# Antibody replacements against a Bacillales protein

The target is a nitrile hydratase alpha/thiocyanate hydrolase gamma domain-containing protein from Bacillales.

Target sequence: MVTADQLLKNQIIQKAWEDPSFKERLLTNPKAAIKELLGISIPDHVELTTQEETKDHFVLVIPPNPAETLPADNVRRFFW

Starting antibody Fv, numbered sequentially along each chain: VH: QVQLVQSGAEVKKPGSSVKVSCKASGGNIKYFVIHWVRQAPGQGLEWMGGIFPLLDKTDYNQRFKGRVTITADESTSTAYMELSSLRSEDTAVYYCARSNGGFFGMHLFAYWGQGTLVTVSS VL: DIVMTQTPLSLSVTPGQPASISCRSSQSLLDYRGDNDLHWYLQKPGQSPQLLIYFAEYRDSGVPDRFSGSGSGTDFTLKISRVEAEDVGVYYCMQSYDSPLTFGQGTKLEIK

Folding the sequences together gives this model.
């Protein structure tokens, strides 16, 4: 199932592939670039980083362990 | 700059329907949840439902038992709430409110319309 | 439905004095991410509601630092360190943990 987060990320990535100037803004100041592209305001307390992968440089993202954050699988939020 | 502008006040008879519009600026409504909240005179706030056009999903407060229909028109950046089979107790100010979008579960009522008074009188 | 209970329902405060408003939910609002899905709004006379505090503790942009939120799980508090005349209105807590979204009954703040 495709989530809102996945749809939005794909749209941002696609724009970065199409527009090198936008990619540079996204890597430098991701919150401002996302607001420019989609109108979405990401709150100040949220940290957002971006990194470009290359042929020989990959990023492994380790998300929080769901078993340690909630007693049951409570991943379904109210709105989507 | 985010702004939500609602349609004007309405006077309706019991049994009829009302459709309130909410035009949003400062981003395509596709990326945001638009909520509808009402407030009867001198009373508190009651959530009616919301729409997230990006996911084509709508959720309703069951208290309205299918009398509420919420829609969105992305091309005009306008959301609509229609309440049918009106009763005198539906007299209220109806607000739309916009979230910050679906990123990271940020579904806050950060921006509100000016409100639309709907009066239902027999 | 999650029931949100506010106390007091009315509050009369001398300017410059502190104010405290309690909100209790009928079940925990702590989500899988570790955030409390509890938010505070102010509705000034004749105006639309405005967001003050989100996720129990974060001030919205432009909200004075005399406003603070605290609490976790089922018990939450909004505090105003020094009440000013512009703070008059009705304060609501609201939960976004589960559908339907529900508000507390409101707390009317007045200046005496």
């Amino acid at each position: 199932m495709v989530t809102a987060d996945q749809l939005l990320k794909n749209q941002i990535i696609q724009k970065a592939w199409e527009d090198p100037s936008f990619k540079e803004r996204l890597l430098t100041n991701p919150k401002a670039a996302i607001k420019e592209l989609l109108g979405i305001s990401i709150p100040d307390h949220v940290e957002l980083t971006t990194q470009e992968e290359t042929k020989d440089h990959f990023v492994l993202v380790i998300p929080p362990n769901p078993a340690e954050t909630l007693p049951a699988d409570n991943v379904r939020r109210f709105f989507w | 700059q985010v702004q939500l502008v609602q349609s004007g006040a309405e006077v309706k008879k019991p049994g009829s329907s009302v459709k309130v519009s909410c035009k949003a600026s400062g981003g395509n409504i596709k990326y945001f949840v638009i909520h509808w909240v009402r407030q009867a005179p001198g009373q508190g706030l009651e959530w009616m439902g919301g729409i997230f056009p990006l996911l084509d999903k709508t959720d309703y407060n069951q208290r309205f038992k299918g009398r509420v229909t919420i829609t969105a028109d992305e091309s005009t950046s306008t959301a609509y709430m229609e309440l049918s089979s009106l009763r005198s107790e539906d007299t209220a100010v109806y607000y739309c409110a916009r979230s910050n979008g679906g990123f990271f579960g940020m579904h806050l009522f950060a921006y509100w319309g000016q409100g639309t008074l709907v009066t239902v009188s027999s | 439905d999650i029931v949100m209970t506010q106390t007091p329902l009315s509050l009369s405060v001398t300017p410059g004095q502190p104010a405290s408003i309690s909100c209790r939910s009928s079940q925990s609002l702590l989500d899988y991410r570790g955030d409390n899905d509890l938010h505070w709004y102010l509705q000034k006379p004749g105006q639309s509601p405005q967001l003050l505090i989100y996720f129990a503790e974060y001030r919205d942009s432009g909200v004075p630092d005399r406003f603070s939120g605290s609490g976790s799980g089922t018990d939450f508090t909004l505090k105003i360190s020094r009440v000013e005349a512009e703070d008059v209105g009705v304060y609501y807590c609201m939960q976004s943990y589960d559908s339907p979204l529900t508000f507390g009954q409101g707390t009317k703040l007045e200046i005496k």

Every structure and binding effect described here is computed rather than measured.

## Mutant 1

Heavy Met106 contacts target Pro43, while light Leu101 has no stable partner. Is heavy Met106Gly + light Leu101Pro predicted to be beneficial, detrimental or neutral?

Result: Beneficial, and this mutant becomes the incumbent, the base for further replacements. The binder shifts, light Pro101 meets target Phe78, and heavy His107 takes over target Pro43. Either replacement could be responsible.

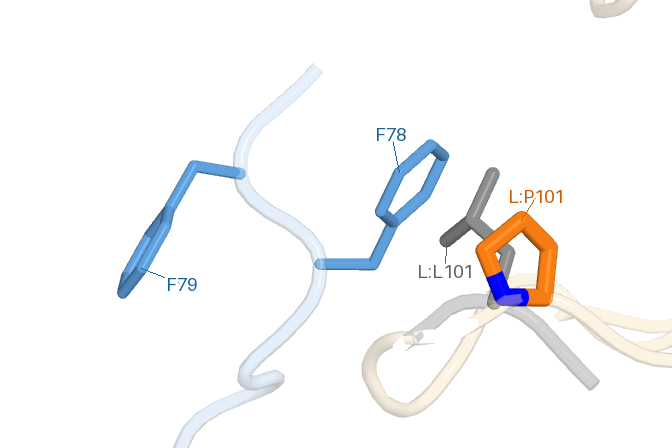
Light Leu101Pro near target Phe78 and Phe79, with the old side chain gray, the new orange and target residues blue. Only one of the repeated predictions is pictured each time, with dashes for its possible hydrogen bonds; the text counts only contacts that most of the models share.

## Mutant 2

Heavy Ile51 grazes target Trp80, and heavy Phe104 rests against target Leu8, Ile40 and Ile42. Is predicted binding gained or reduced with heavy Ile51Leu + Phe104Leu?

Result: Reduced. Heavy Leu51 holds no contact, and heavy Leu104 loses target Leu8. Leucine may fill this hydrophobic patch less well than a ring.

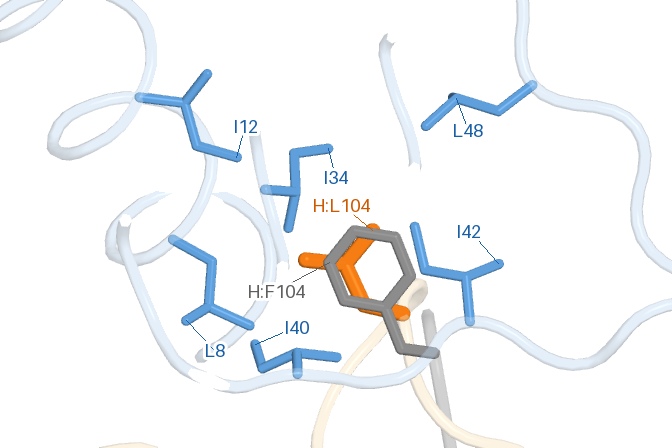
Heavy Phe104Leu near target Leu8, Ile40 and Ile42.

## Mutant 3

Heavy Gly102 brushes target Ala4 and Asp5. Does heavy Gly102Leu weaken or strengthen the modelled association?

Result: Weakens it greatly. The leucine reaches target Leu8, while heavy Phe104 trades target Ile40 for Val46. In this pose, the added bulk seems to displace the loop.

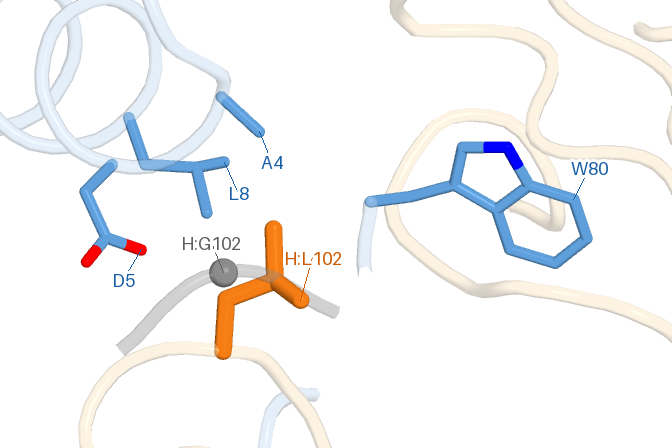
Heavy Gly102Leu near target Ala4, Asp5 and Leu8.

## Mutant 4

Heavy Gly105 and Gly106 lack stable contacts, and light Pro101 touches target Phe78. Which prediction fits heavy Gly105Ser + Gly106Phe + light Pro101Leu: beneficial, detrimental or neutral?

Result: Detrimental. The pose moves, with heavy Ser105 meeting target Trp80 and heavy Phe106 meeting target Pro43 and Val46. These gains may not repay the lost proline contact.

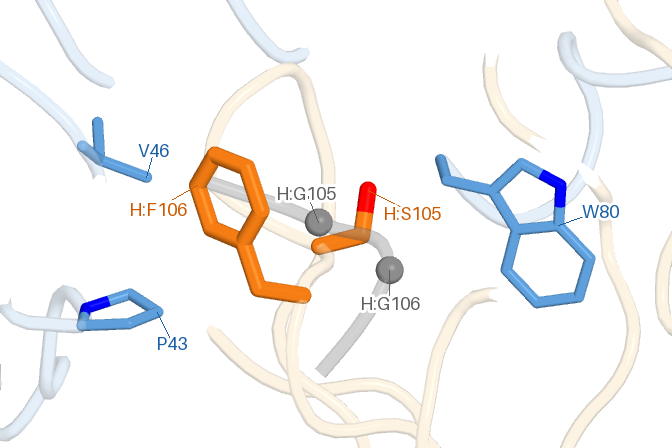
Heavy Gly105Ser + Gly106Phe near target Pro43, Val46 and Trp80.

## Mutant 5

Heavy Tyr31 contacts target Leu8, Gln11 and Leu38, hydrogen bonding to the glutamine. Is computed binding gained or reduced with heavy Tyr31Ile?

Result: Reduced. Isoleucine touches target Leu8, Leu38 and Ile40 but cannot make that hydrogen bond, a likely cost in this pose.

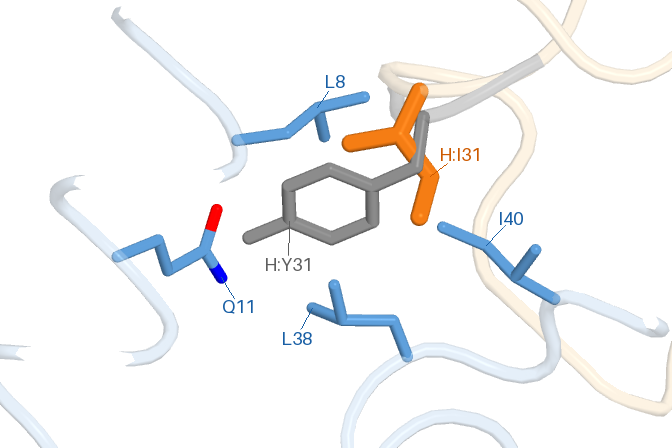
Heavy Tyr31Ile near target Leu8, Gln11, Leu38 and Ile40.

## Mutant 6

Heavy Phe103 lies against target Lys9 and Asp5, its backbone hydrogen bonding to the latter. Light Tyr32 touches target Thr69 and Leu70. Does heavy Phe103Arg + light Tyr32Phe weaken or strengthen the predicted association?

Result: Weakens it. Arginine keeps the backbone bond and forms a salt bridge with target Asp5, while light Phe32 contacts target Leu70 and Asn74 through Arg76. Lost aromatic packing or the missing tyrosine hydroxyl could be responsible.

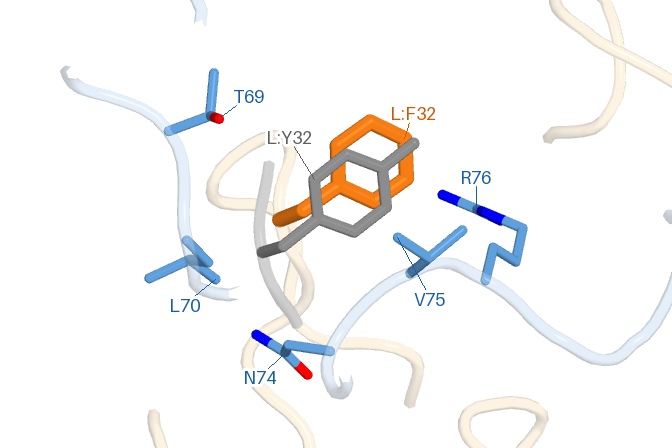
Light Tyr32Phe near target Thr69, Leu70 and Val75.

## Mutant 7

Heavy Leu54 sits against target Ala4, Leu7 and Leu8, and heavy Asp59 against target Trp80. Is heavy Leu54Trp + Asp59Phe expected to be beneficial, detrimental or neutral?

Result: Highly detrimental. No reliable pose emerges, so crowding by the larger rings is only a guess.

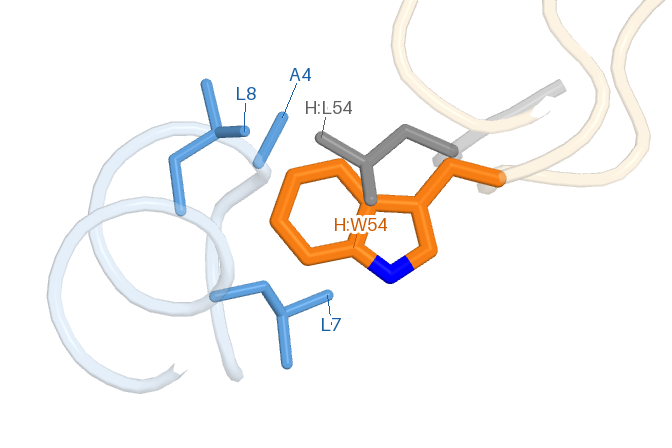
Heavy Leu54Trp with target Ala4, Leu7 and Leu8.

## Mutant 8

Heavy Gly26 and Gly101 graze target Gly39 and Leu8, respectively. Is modelled binding gained or reduced with heavy Gly26Ala + Gly101Ile?

Result: Sharply reduced. Heavy Ile101 reaches target Trp80, and light Asp31 and Asp37 gain salt bridges to target Arg77. These contacts do not explain the drop; one loop may need glycine's flexibility.

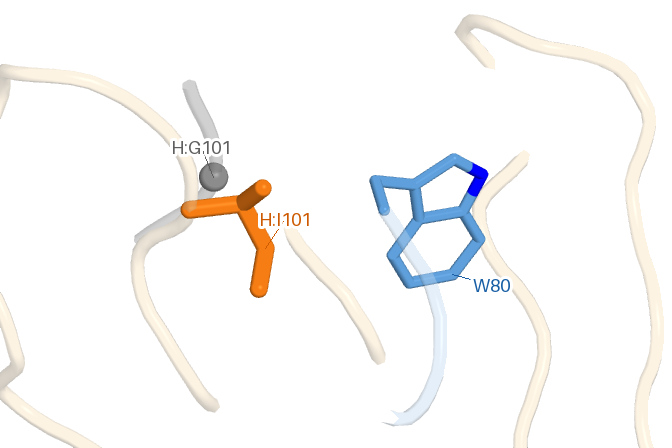
Heavy Gly101Ile near target Trp80.

## Mutant 9

Heavy Leu54 contacts the target helix at Ala4, Leu7 and Leu8, and light Ser99 touches target Phe78. Does heavy Leu54Tyr + light Ser99Tyr weaken or strengthen the computed association?

Result: Weakens it greatly. The binder cannot be placed with confidence, possibly because one of the rings does not fit.

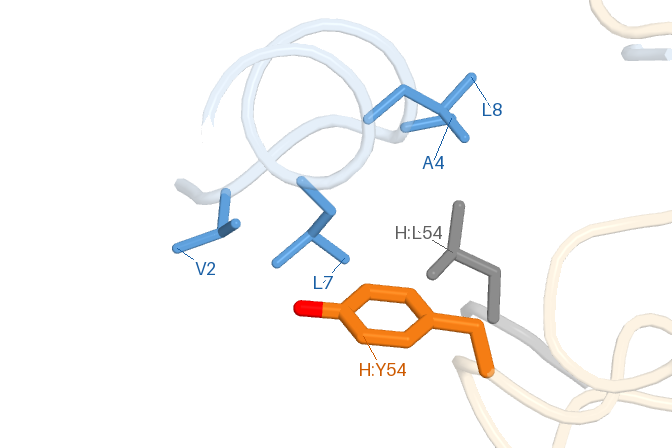
Heavy Leu54Tyr laid onto the earlier pose, near target Ala4, Leu7 and Leu8.

## Mutant 10

Heavy Phe103 leans on target Asp5 and Lys9. Is predicted binding gained or reduced with heavy Phe103Ser?

Result: Reduced. Serine keeps the backbone hydrogen bond to target Asp5 and adds another, which apparently cannot compensate for the ring's packing.

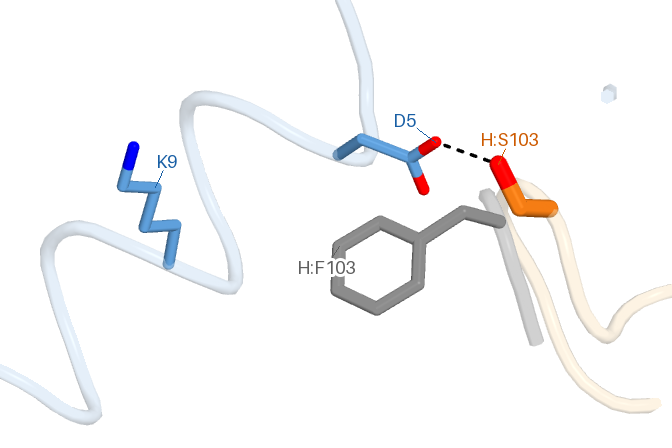
Heavy Phe103Ser near target Asp5 and Lys9.

## Mutant 11

Heavy Lys57 only just reaches target Trp80. Is heavy Lys57Arg predicted to weaken or strengthen the association?

Result: Strengthen it, making this mutant the incumbent. Arginine lies against target Trp80 and hydrogen bonds to the backbone of target Phe79. Its flat guanidinium group probably suits both jobs.

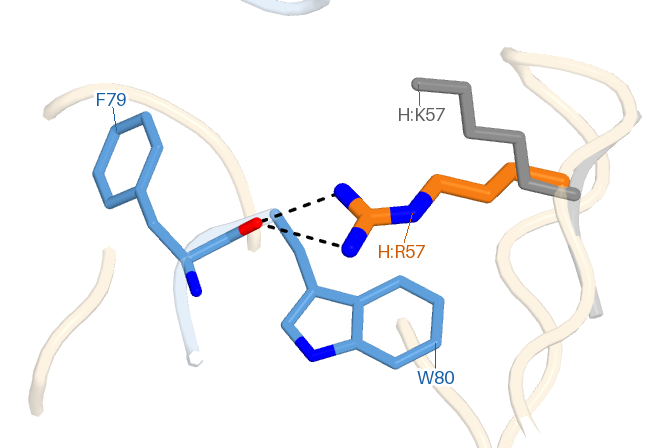
Heavy Lys57Arg near target Phe79 and Trp80.

## Mutant 12

Heavy Leu55 touches target Ala4, heavy Gly102 shares a backbone hydrogen bond with target Trp80, and light Asp98 forms a salt bridge with target Arg77. Is heavy Leu55Ser + Gly102Leu + light Asp98Gly predicted to be beneficial, detrimental or neutral?

Result: Beneficial, giving a new incumbent. In a shifted pose, heavy Leu102 nestles among target Asp5, Leu8, Ile34 and Ile40. Heavy Ser55 and light Gly98 make only faint contacts, and heavy Tyr31 loses its hydrogen bond. Since the leucine alone is unfavorable in Mutant 3, these smaller residues, or the inherited heavy Arg57, may allow a pose that accommodates it.

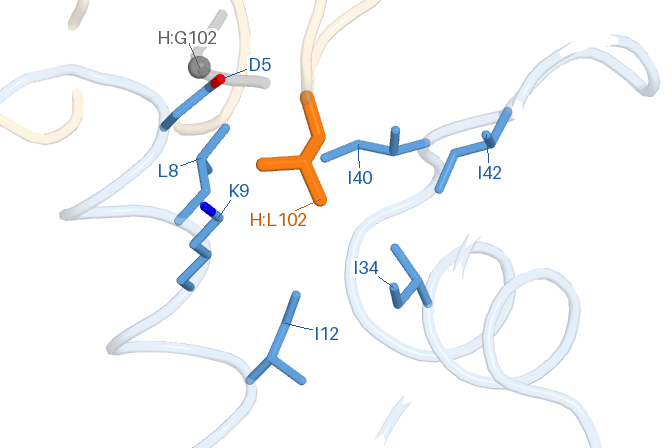
Heavy Gly102Leu near target Asp5, Leu8, Ile34 and Ile40, with the old binder laid onto the new pose.

## Mutant 13

Light Pro101 rests on target Phe78. Is computed binding gained or reduced with light Pro101Lys?

Result: Reduced. Lysine still touches target Phe78, but heavy His35 and light Ser96 lose contact with it, and light Tyr97 loses its backbone bond to it. Proline's rigidity probably shapes this pocket.

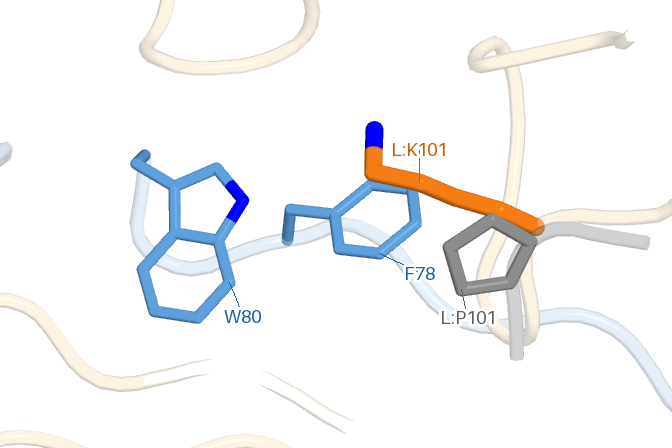
Light Pro101Lys near target Phe78 and Trp80.

## Mutant 14

Heavy Gly50 skims target Trp80, and heavy Phe104 covers target Pro43 and Val46. Does heavy Gly50Ile + Phe104Asn weaken or strengthen the modelled association?

Result: Weakens it greatly. Heavy Asn104 holds no contact. Heavy Ile50 meets target Phe78 and Trp80, while heavy Val33 and His35 lose the tryptophan. Both lost packing and crowding may contribute.

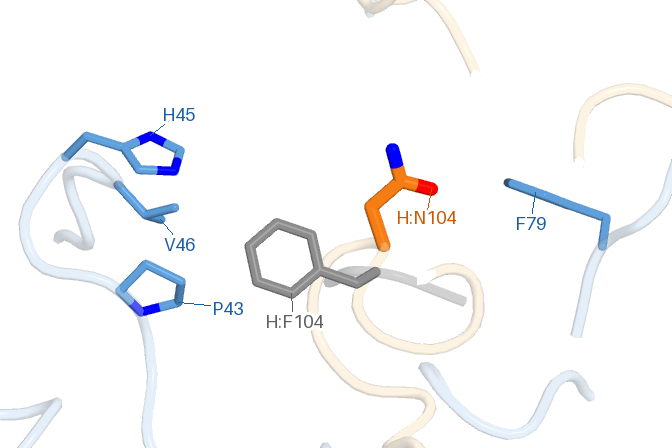
Heavy Phe104Asn near target Pro43, His45 and Val46.

## Mutant 15

Heavy Phe52 spans target Ala4, Leu7, Leu8 and Trp80. Heavy Phe103 now touches target Ile42 and Leu48, its backbone still bonded to Asp5. Which prediction fits heavy Phe52Ser + Phe103Tyr: beneficial, detrimental or neutral?

Result: Highly detrimental. Heavy Ser52 keeps only target Trp80, and heavy Tyr103 moves to target Lys9. Uncovering two hydrophobic patches is the likely cost.

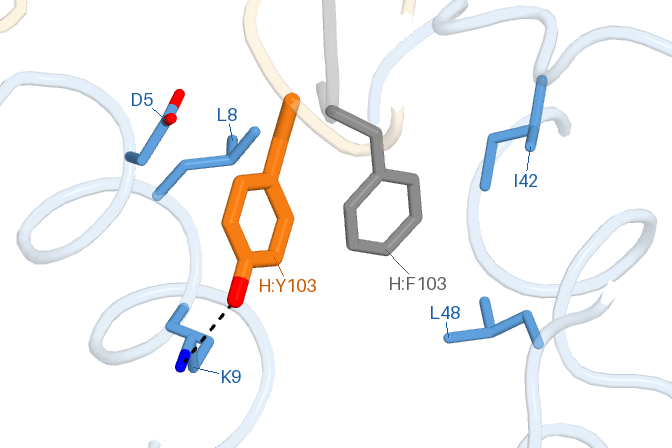
Heavy Phe103Tyr near target Lys9, Ile42 and Leu48.

## Mutant 16

Light Ser99 touches target Phe78 and hydrogen bonds to target Arg76 through both backbone and side chain. Is predicted binding gained or reduced with light Ser99Tyr?

Result: Neither; it is about unchanged, and the incumbent stays. Tyrosine keeps the backbone bond and lies along target Arg76 through Phe78, perhaps offsetting the lost side-chain bond. This points toward heavy Leu54Tyr as the problem in Mutant 9, although the background differs.

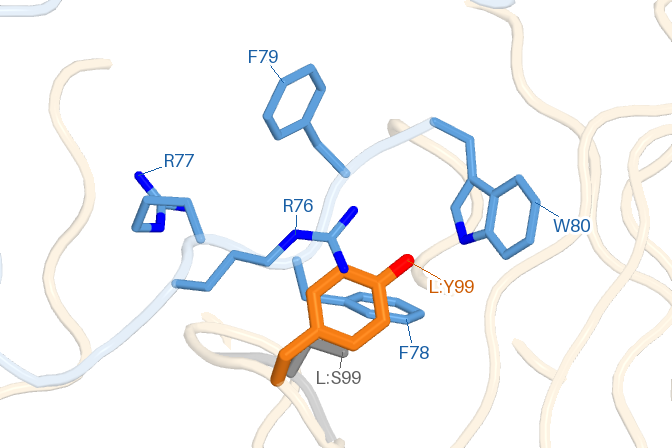
Light Ser99Tyr near target Arg76, Arg77 and Phe78.

## Mutant 17

Heavy Asn100 grazes target Ile40 and Ser41, light Leu30 brushes target Thr69, and light Gly98 skims target Val75 through Phe78. Does heavy Asn100Asp + light Leu30Ile + light Gly98Ala weaken or strengthen the computed association?

Result: Weakens it. Heavy Asp100 meets target Ile40, light Ile30 has no stable partner, and light Ala98 keeps the same faint contacts. Charge beside a hydrophobic residue may be costly, but no single replacement can be blamed.

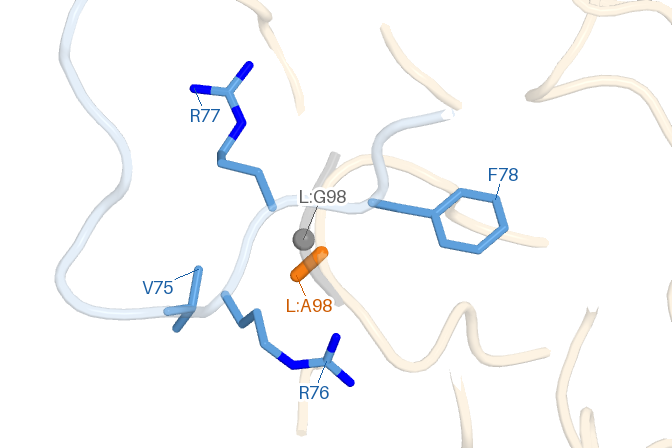
Light Gly98Ala near target Val75 through Phe78.

## The overall best

Mutant 12 is predicted to bind far better than the start. It carries heavy Leu55Ser + Lys57Arg + Gly102Leu + Met106Gly and light Asp98Gly + Leu101Pro.

Final sequence: VH: QVQLVQSGAEVKKPGSSVKVSCKASGGNIKYFVIHWVRQAPGQGLEWMGGIFPLSDRTDYNQRFKGRVTITADESTSTAYMELSSLRSEDTAVYYCARSNGLFFGGHLFAYWGQGTLVTVSS VL: DIVMTQTPLSLSVTPGQPASISCRSSQSLLDYRGDNDLHWYLQKPGQSPQLLIYFAEYRDSGVPDRFSGSGSGTDFTLKISRVEAEDVGVYYCMQSYGSPPTFGQGTKLEIK

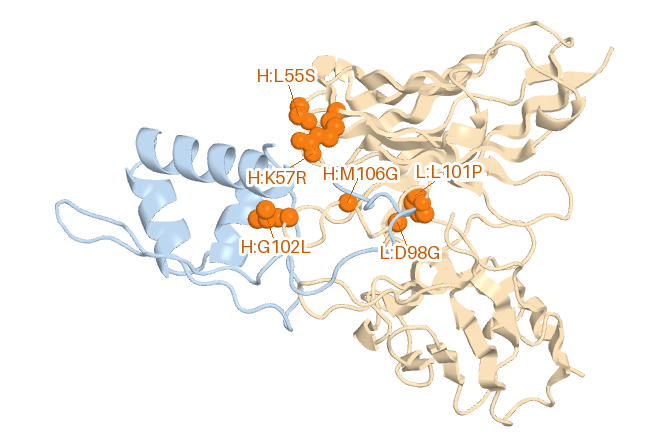
The final complex, with the target pale blue, the binder pale orange and the changed side chains as orange spheres.

## What this target wants

The predictions favor hydrophobic coverage of the target's helices and adjoining loop: phenylalanines at heavy 52, 103 and 104, leucine at heavy 54 and tyrosine at heavy 31. Leucine at heavy 102 is favored only in the shifted pose, alongside heavy Ser55, heavy Arg57 and light Gly98.

At the target's tail, they favor a pocket for Phe78 that includes rigid light Pro101, and heavy Arg57 for packing and hydrogen bonding around target Trp80. Light 99 tolerates serine or tyrosine.

They disfavor trading aromatic packing for polar contacts at heavy 103. On the weaker evidence of combined replacements, they also disfavor small polar residues at heavy 52 and 104, large rings at heavy 54, and bulk at heavy 50 and 101.